# Design review: a minibinder for methylmalonyl-CoA epimerase

The binder covers a mixed surface on methylmalonyl-CoA epimerase from Actinomycetes, where short helices, strands and acidic loops surround exposed hydrophobic side chains. It is a helical protein of 87 residues. All structures and outcomes here are computed, and none has been measured.

Target sequence: MRRIDHVAIAAHDADAAAQYYEGTLGMRRVRDEEVAETGSRLVWLEPVGMPAGGARFQIVQPLRDGPVAEFLSLRGEGLHHVCFAVDDAAAFLAERGEEESALFTGGFGLPCAFLGSAPEGMAVEIVEPAPGAQASPVDPVDPVDPVGAEHPWT

Starting binder: MSPEEIEKLVFKKANMFGGLGSGKLKRIIREVAAGEEPSPEDVELLRALFEFLAEEEPDERPQLRAYARRKFGANPALLRILEEILS

Modelled complex:
Amino acid sequence: MRRIDHVAIAAHDADAAAQYYEGTLGMRRVRDEEVAETGSRLVWLEPVGMPAGGARFQIVQPLRDGPVAEFLSLRGEGLHHVCFAVDDAAAFLAERGEEESALFTGGFGLPCAFLGSAPEGMAVEIVEPAPGAQASPVDPVDPVDPVGAEHPWT
Amino acid sequence: MSPEEIEKLVFKKANMFGGLGSGKLKRIIREVAAGEEPSPEDVELLRALFEFLAEEEPDERPQLRAYARRKFGANPALLRILEEILS
Repeated sequence: MRRIDHVAIAAHDADAAAQYYEGTLGMRRVRDEEVAETGSRLVWLEPVGMPAGGARFQIVQPLRDGPVAEFLSLRGEGLHHVCFAVDDAAAFLAERGEEESALFTGGFGLPCAFLGSAPEGMAVEIVEPAPGAQASPVDPVDPVDPVGAEHPWT
Repeated sequence: MSPEEIEKLVFKKANMFGGLGSGKLKRIIREVAAGEEPSPEDVELLRALFEFLAEEEPDERPQLRAYARRKFGANPALLRILEEILS
């Protein structure tokens, strides 16, 4: 089942914007990154105690002129887009007659795309989670010390 | 880059404008190409889109200028703005 991956909020100053969610809504900052392809700083927030696969908040601060800066200029701070996680972003685009070239590298270094079919006034993004690095069942986790050997451990 | 490919690139970048994105910018492009006069906000959105394209795809500026001439030739004032951006 597909989930909402995140809701994105455009802000002039992501630190200032984050304070409200951290202080009032008890969210925690879990990542702070720059995405070169979009020229944006992303501050990621999660509710304390969020279950695995829960939706996150993304605060988007533009670091140069571009789409988010223009959004801020015309609309002010506020909700920018909703993003849905999909298993295969290229296949998802192809099924809807959109080009694979719509993909870009977004937050967490993951493949993302904004859907060209979104209703006017809405921004809908998709993201492909990166299960390849997460799904390594063929090898015991190498955390570590104790499991370095090819033996079952207790 | 072919004319068809350059339009796909323009729309790809337009999609990144959030709620200002592909539906609205595509409609504005279609309407201005049909000879409708753009509002000041529409001109600002087109300016922002083409500034973004010029920064992100500098090697495609000649093809982007050709695209702008094809779409906006009926509006010389707008075309001049966009051609300056793509110079």

At the start, the binder's first helix runs past target residues E99, A102 and F114. Its second helix reaches L74 and E120, and its third lies near R64 and P67. Every substitution is made in the binder, on the best design so far.

## 1. K26R

Binder K26, in the second helix, only grazes target G116. With arginine there, the mutant ranks far worse than the start, and the prediction cannot place it reliably. The charge is unchanged, so the larger guanidinium group may be at fault, but such a faint original contact does not explain the drop.

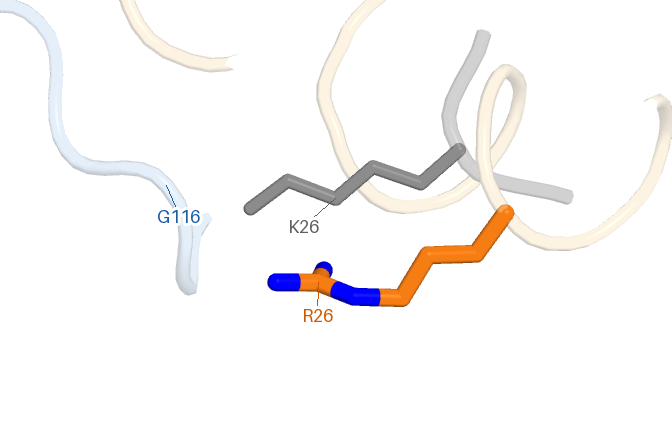
K26R is laid onto the earlier pose beside target G116, with the old side chain gray, the new one orange and target residues blue. Here and below, any dashes link polar atoms that lie close in one sampled model; the text goes by what most predictions agree on, which may be fewer bonds.

## 2. R27H and F52M

R27, in the binder's second helix, forms a salt bridge with target E120, while F52 in the third rests against target G66 and P67. The double mutant scores below the starting design, and its position is uncertain. Histidine is shorter than arginine and mostly neutral, and methionine lacks a flat ring to lay against proline. Either loss could matter.

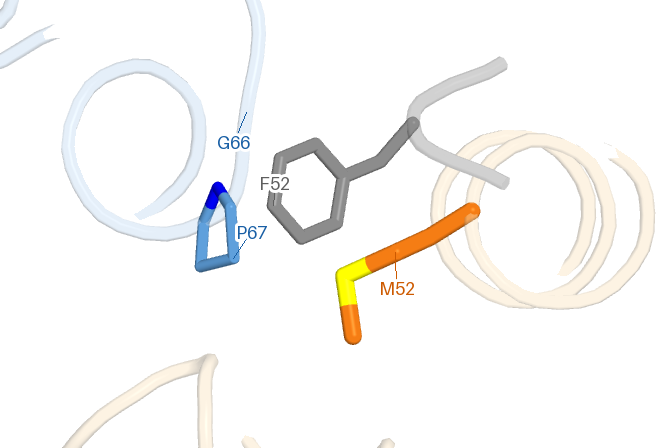
F52M is shown with target G66 and P67.

## 3. F17W

F17, in the binder's first helix, lies against P67 and E70 on a target helix. Tryptophan ranks worse and leaves no dependable pose. Since this substitution comes alone, it suggests that the larger ring fits the site less well than phenylalanine.

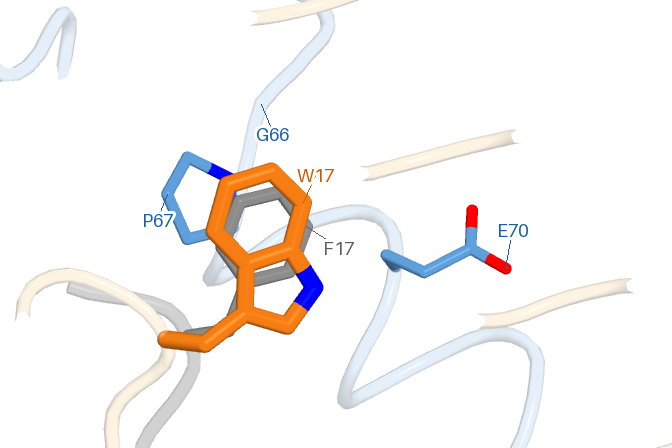
F17W is shown near target G66, P67 and E70.

## 4. F17W and L20D

The same substitution at the P67 and E70 contact is paired with one at binder L20, a second-helix residue that touches target E70, F71, L74 and R75. This mutant falls far below the starting design, again without a clear placement. It fares worse than F17W alone, which points to an added cost from L20D. Aspartate would bring a negative charge to a largely hydrophobic patch beside E70.

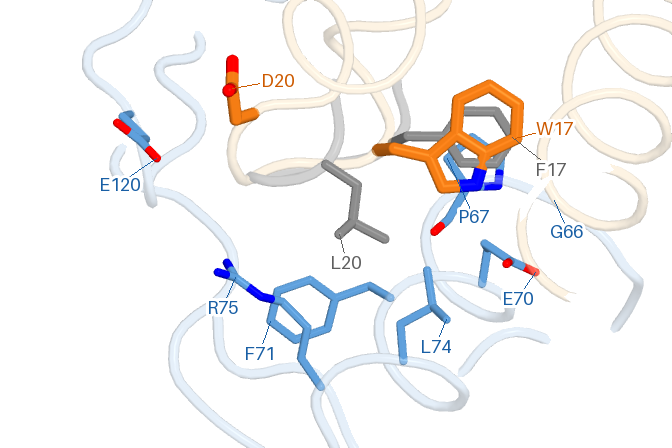
F17W and L20D are shown with target residues including P67, E70, F71, L74 and R75.

## 5. N15I and G18Y

Binder N15, in the first helix, touches target F114 and hydrogen-bonds to its backbone. G18, in the following loop, brushes target M122 and A123. The pair ranks worse, and no trustworthy pose emerges. Isoleucine cannot make a side-chain hydrogen bond, and tyrosine may crowd or stiffen the turn, but their effects cannot be separated.

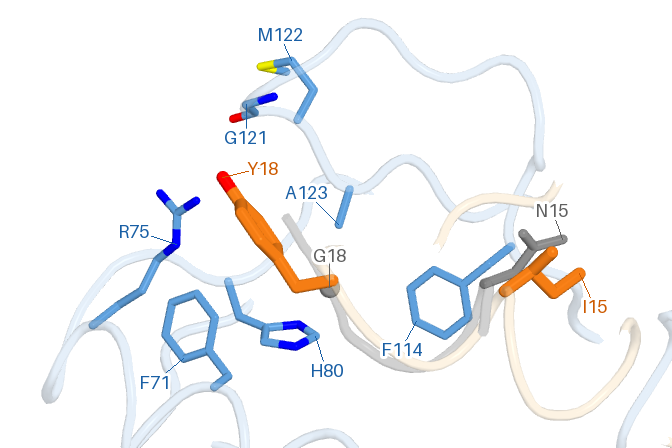
N15I and G18Y are shown among target residues including H80, F114, M122 and A123.

## 6. K12M and G23R

K12, in the binder's first helix, leans on target S101 and A102 and hydrogen-bonds to the backbones of S101 and L103. G23, in the second helix, has no lasting contact with the target. The mutant scores above the start and becomes the best design so far, so both substitutions carry forward.

M12 gives up the hydrogen bonds but stays against S101 and A102, while R23 reaches the backbones of target S117 and A118. The gain could come from removing a charge at a close contact, from the arginine's reach, or from both.

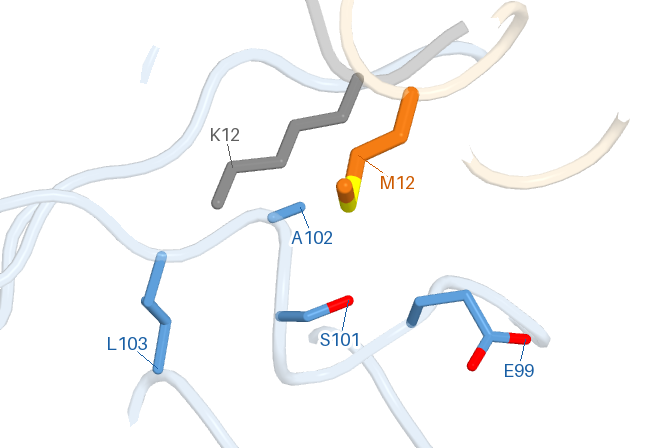
K12M is shown with target E99, S101, A102 and L103.

## 7. E5R and E57K

Neither binder glutamate, E5 in the first helix or E57 in the loop after the third, touches the target consistently. Making both basic ranks far better, and both substitutions are kept.

R5 lies along target E99 and forms a salt bridge with it, and K57 hydrogen-bonds to the backbone of target S101. The pose shifts: binder L9 now meets E99 and A102, and M12 leaves S101 and reaches target L93. The salt bridges from binder K8 to E99 and from R27 to E120 are lost. Replacing two acids with two bases plausibly suits this acidic surface, though neither substitution can claim the gain alone.

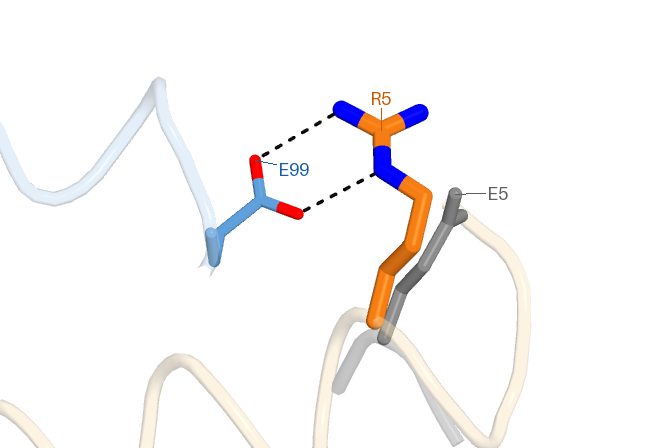
E5R is shown beside target E99, with the old binder laid onto the new pose.

## 8. F17Y and K57Y

Tyrosine replaces both binder F17, which contacts target P67 and E70, and K57, which bonds to the S101 backbone. The result is far below the best design so far, with no reliable placement. An extra hydroxyl may be awkward at position 17, and position 57 loses its flexible, charged hydrogen-bond donor. Either could be responsible.

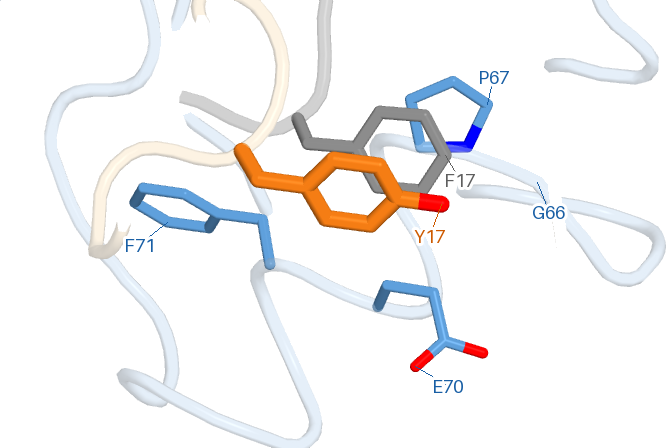
F17Y is shown with target G66, P67, E70 and F71.

## 9. A77E

A77 sits in the binder's fifth helix, out of regular contact with the target. Glutamate here ranks better and is carried forward.

E77 makes no sustained contact either, but the third helix's contacts change. Binder L45 settles against target E70 and L74, E55 pairs with target R64, and E44 no longer sits close to the like-charged E70. These changes look favorable, although the contacts do not show how E77 would cause them.

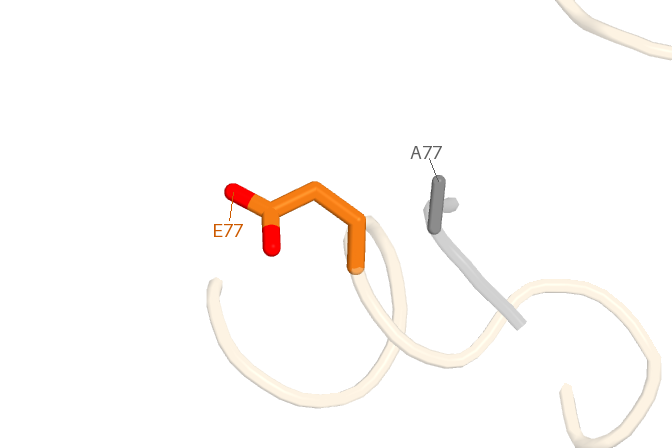
A77E is shown with no target residue close enough to draw.

## 10. F52W

Binder F52 now rests on target P67. Enlarging it to tryptophan gives a mutant that scores below the best design so far. W52 keeps P67 and also touches target T38 and G66, so the contacts do not account for the loss. A broader footprint need not be a better fit.

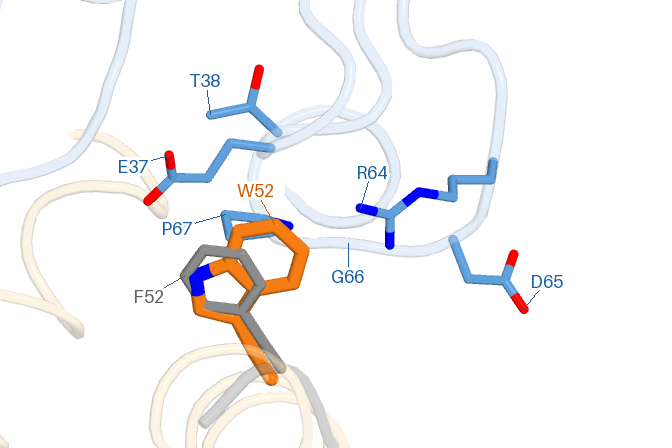
F52W is shown with target residues including T38, G66 and P67.

## 11. M12K

Binder M12 is now nestled among target L93, E98, E99 and A102. Restoring the original lysine ranks far worse.

The pose shifts, and K12 forms a salt bridge with target E37, touches S101 and A102, and bonds to the L103 backbone. Binder K8 regains its bridge to E99 but loses a bond to the target G97 backbone, and R5 loses E99. This mutant isolates position 12 and suggests that an uncharged, hydrophobic side chain beside L93 helps maintain the better pose.

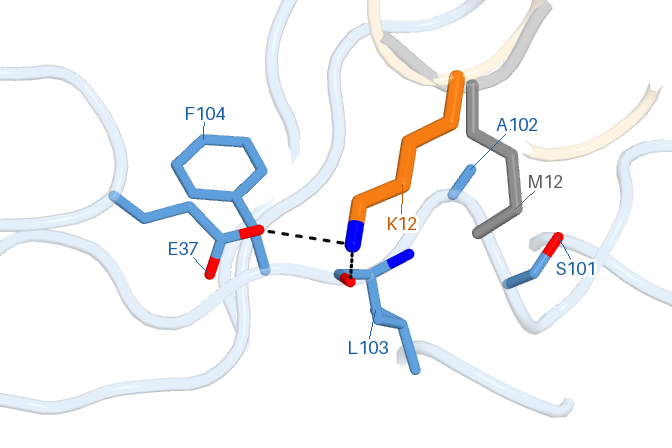
M12K is shown with target E37 and S101 through F104, with the old binder laid onto the new pose.

## 12. M12K and K57F

Lysine again replaces binder M12 beside target L93, and phenylalanine replaces K57 at the S101 backbone. This mutant also lands far below the best design so far.

The pose moves, K12 again pairs with target E37, and R5 again parts from E99. F57 finds no regular partner. M12K already produces a large drop by itself, so little can be concluded about K57F.

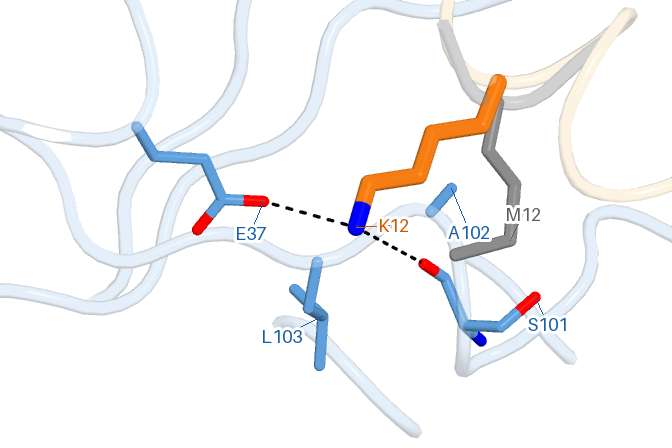
M12K is shown near target E37, S101, A102 and L103, with the old binder laid onto the new pose.

## 13. E56R

E56, in the binder's third helix, sits close to the like-charged target E37. Reversing its charge leaves the ranking about the same, and the substitution is not kept.

R56 forms a salt bridge with E37 but now lies near target R64. Binder K13 and F52 also gain contact with E37, while K8 loses its bond to G97. With target charges of both signs nearby, position 56 may simply trade one repulsion for another.

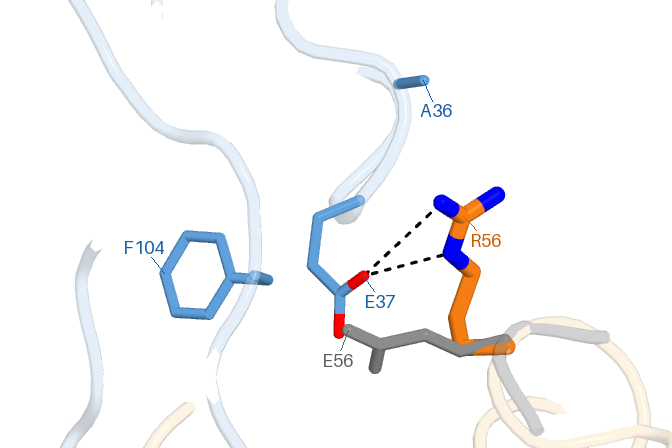
E56R is shown with target A36, E37 and F104.

## 14. R5S and F17W

Binder R5 provides the salt bridge to target E99, and F17 still lies against P67 and E70. Together, serine and tryptophan rank far worse.

S5 hydrogen-bonds to E99 but offers neither charge pairing nor a long side chain to lie against it. W17 keeps both partners, while binder L20 gains target R75 and L45 loses E70. The lost salt bridge is a plausible cause, but F17W was unfavorable alone in the starting design and may share the blame.

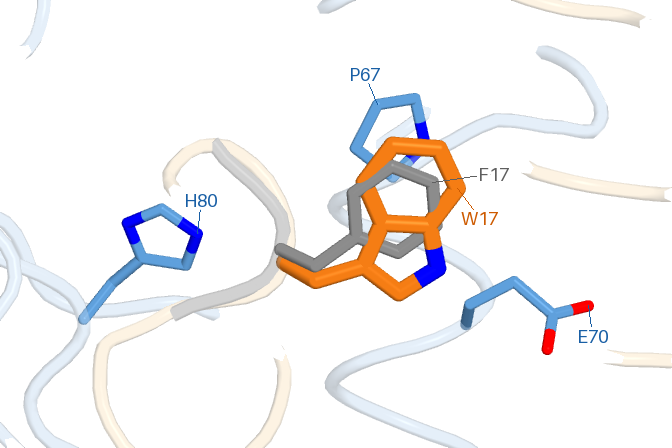
F17W is shown with target P67, E70 and H80.

## 15. L20Y and E55D

Binder L20 now only skims target L74 and R75, and E55 in the third helix pairs with target R64. The mutant scores about level with the best design so far, which stays unchanged.

Y20 makes fuller contact with L74 and R75, and the backbone of binder G18 gains a hydrogen bond to target H80. The shorter D55 loses R64. Gains and losses may cancel, or neither position may matter much in this pose.

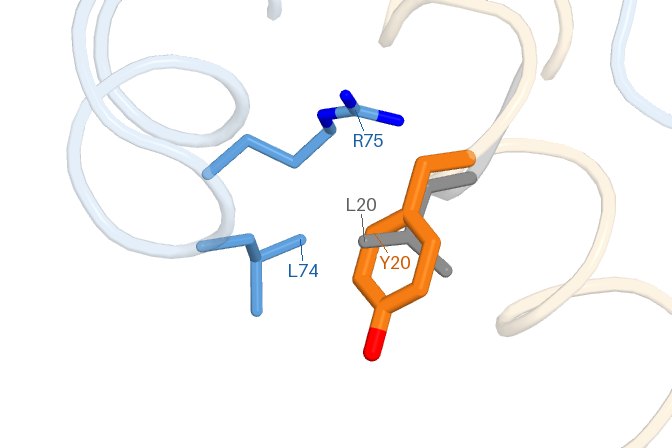
L20Y is shown beside target L74 and R75.

## 16. K13E

K13, in the binder's first helix, touches target A102 and hydrogen-bonds to its backbone. With glutamate in its place, the design ranks far worse.

E13 retains only a glancing contact with A102. Binder L45 loses target E70, and new contacts from M1, M12 and E41 do not compensate. The likely reason is that glutamate cannot donate a hydrogen bond as lysine does, and it adds negative charge facing an acidic target.

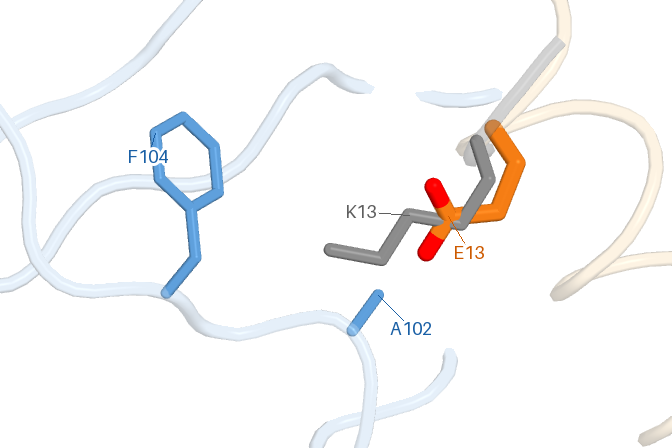
K13E is shown with target A102 and F104.

## What the predictions favor

The best design overall is mutant 9, which carries E5R, K12M, G23R, E57K and A77E. It ranks far better than the start, and its interface is predicted with confidence.

Final binder: MSPERIEKLVFMKANMFGGLGSRKLKRIIREVAAGEEPSPEDVELLRALFEFLAEEKPDERPQLRAYARRKFGANPELLRILEEILS

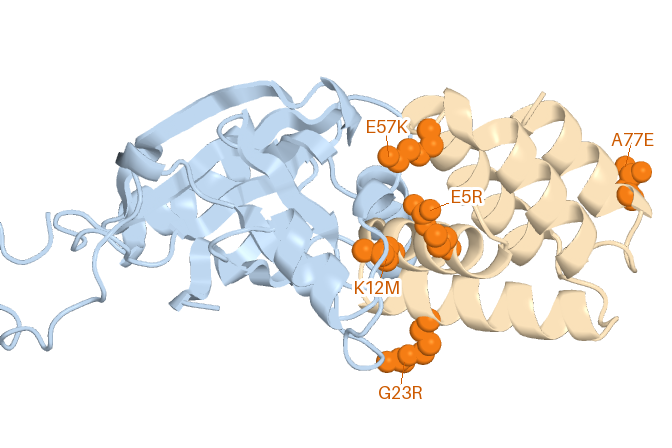
The final complex is shown with the target pale blue, the binder pale orange and side chains that differ from the start as orange spheres.

The binder's first helix carries most of the modelled interface. Single substitutions support methionine over lysine at position 12, beside target L93, and lysine over glutamate at 13, against A102. They also favor phenylalanine over tryptophan at 17 and 52, both against target P67. Binder L9 at A102, N15 at the L115 backbone, M16 at F104 and F114, and L45 at L74 add further contacts, though none was tested alone.

Around this core, the predictions favor long basic side chains on the binder: R5 at target E99, R23 at E120 in the final pose, and K57 at the S101 backbone. Each arrived with a second substitution, so its own share is uncertain. E77 helps without a direct contact.

The predictions argue against lysine at binder position 12, acids at 13 and, in the starting pose, 20, and tryptophan beside target P67. Arginine at 26 also fared poorly in the starting design, and at 56 it brought no gain, so positive charge is favored only at particular sites.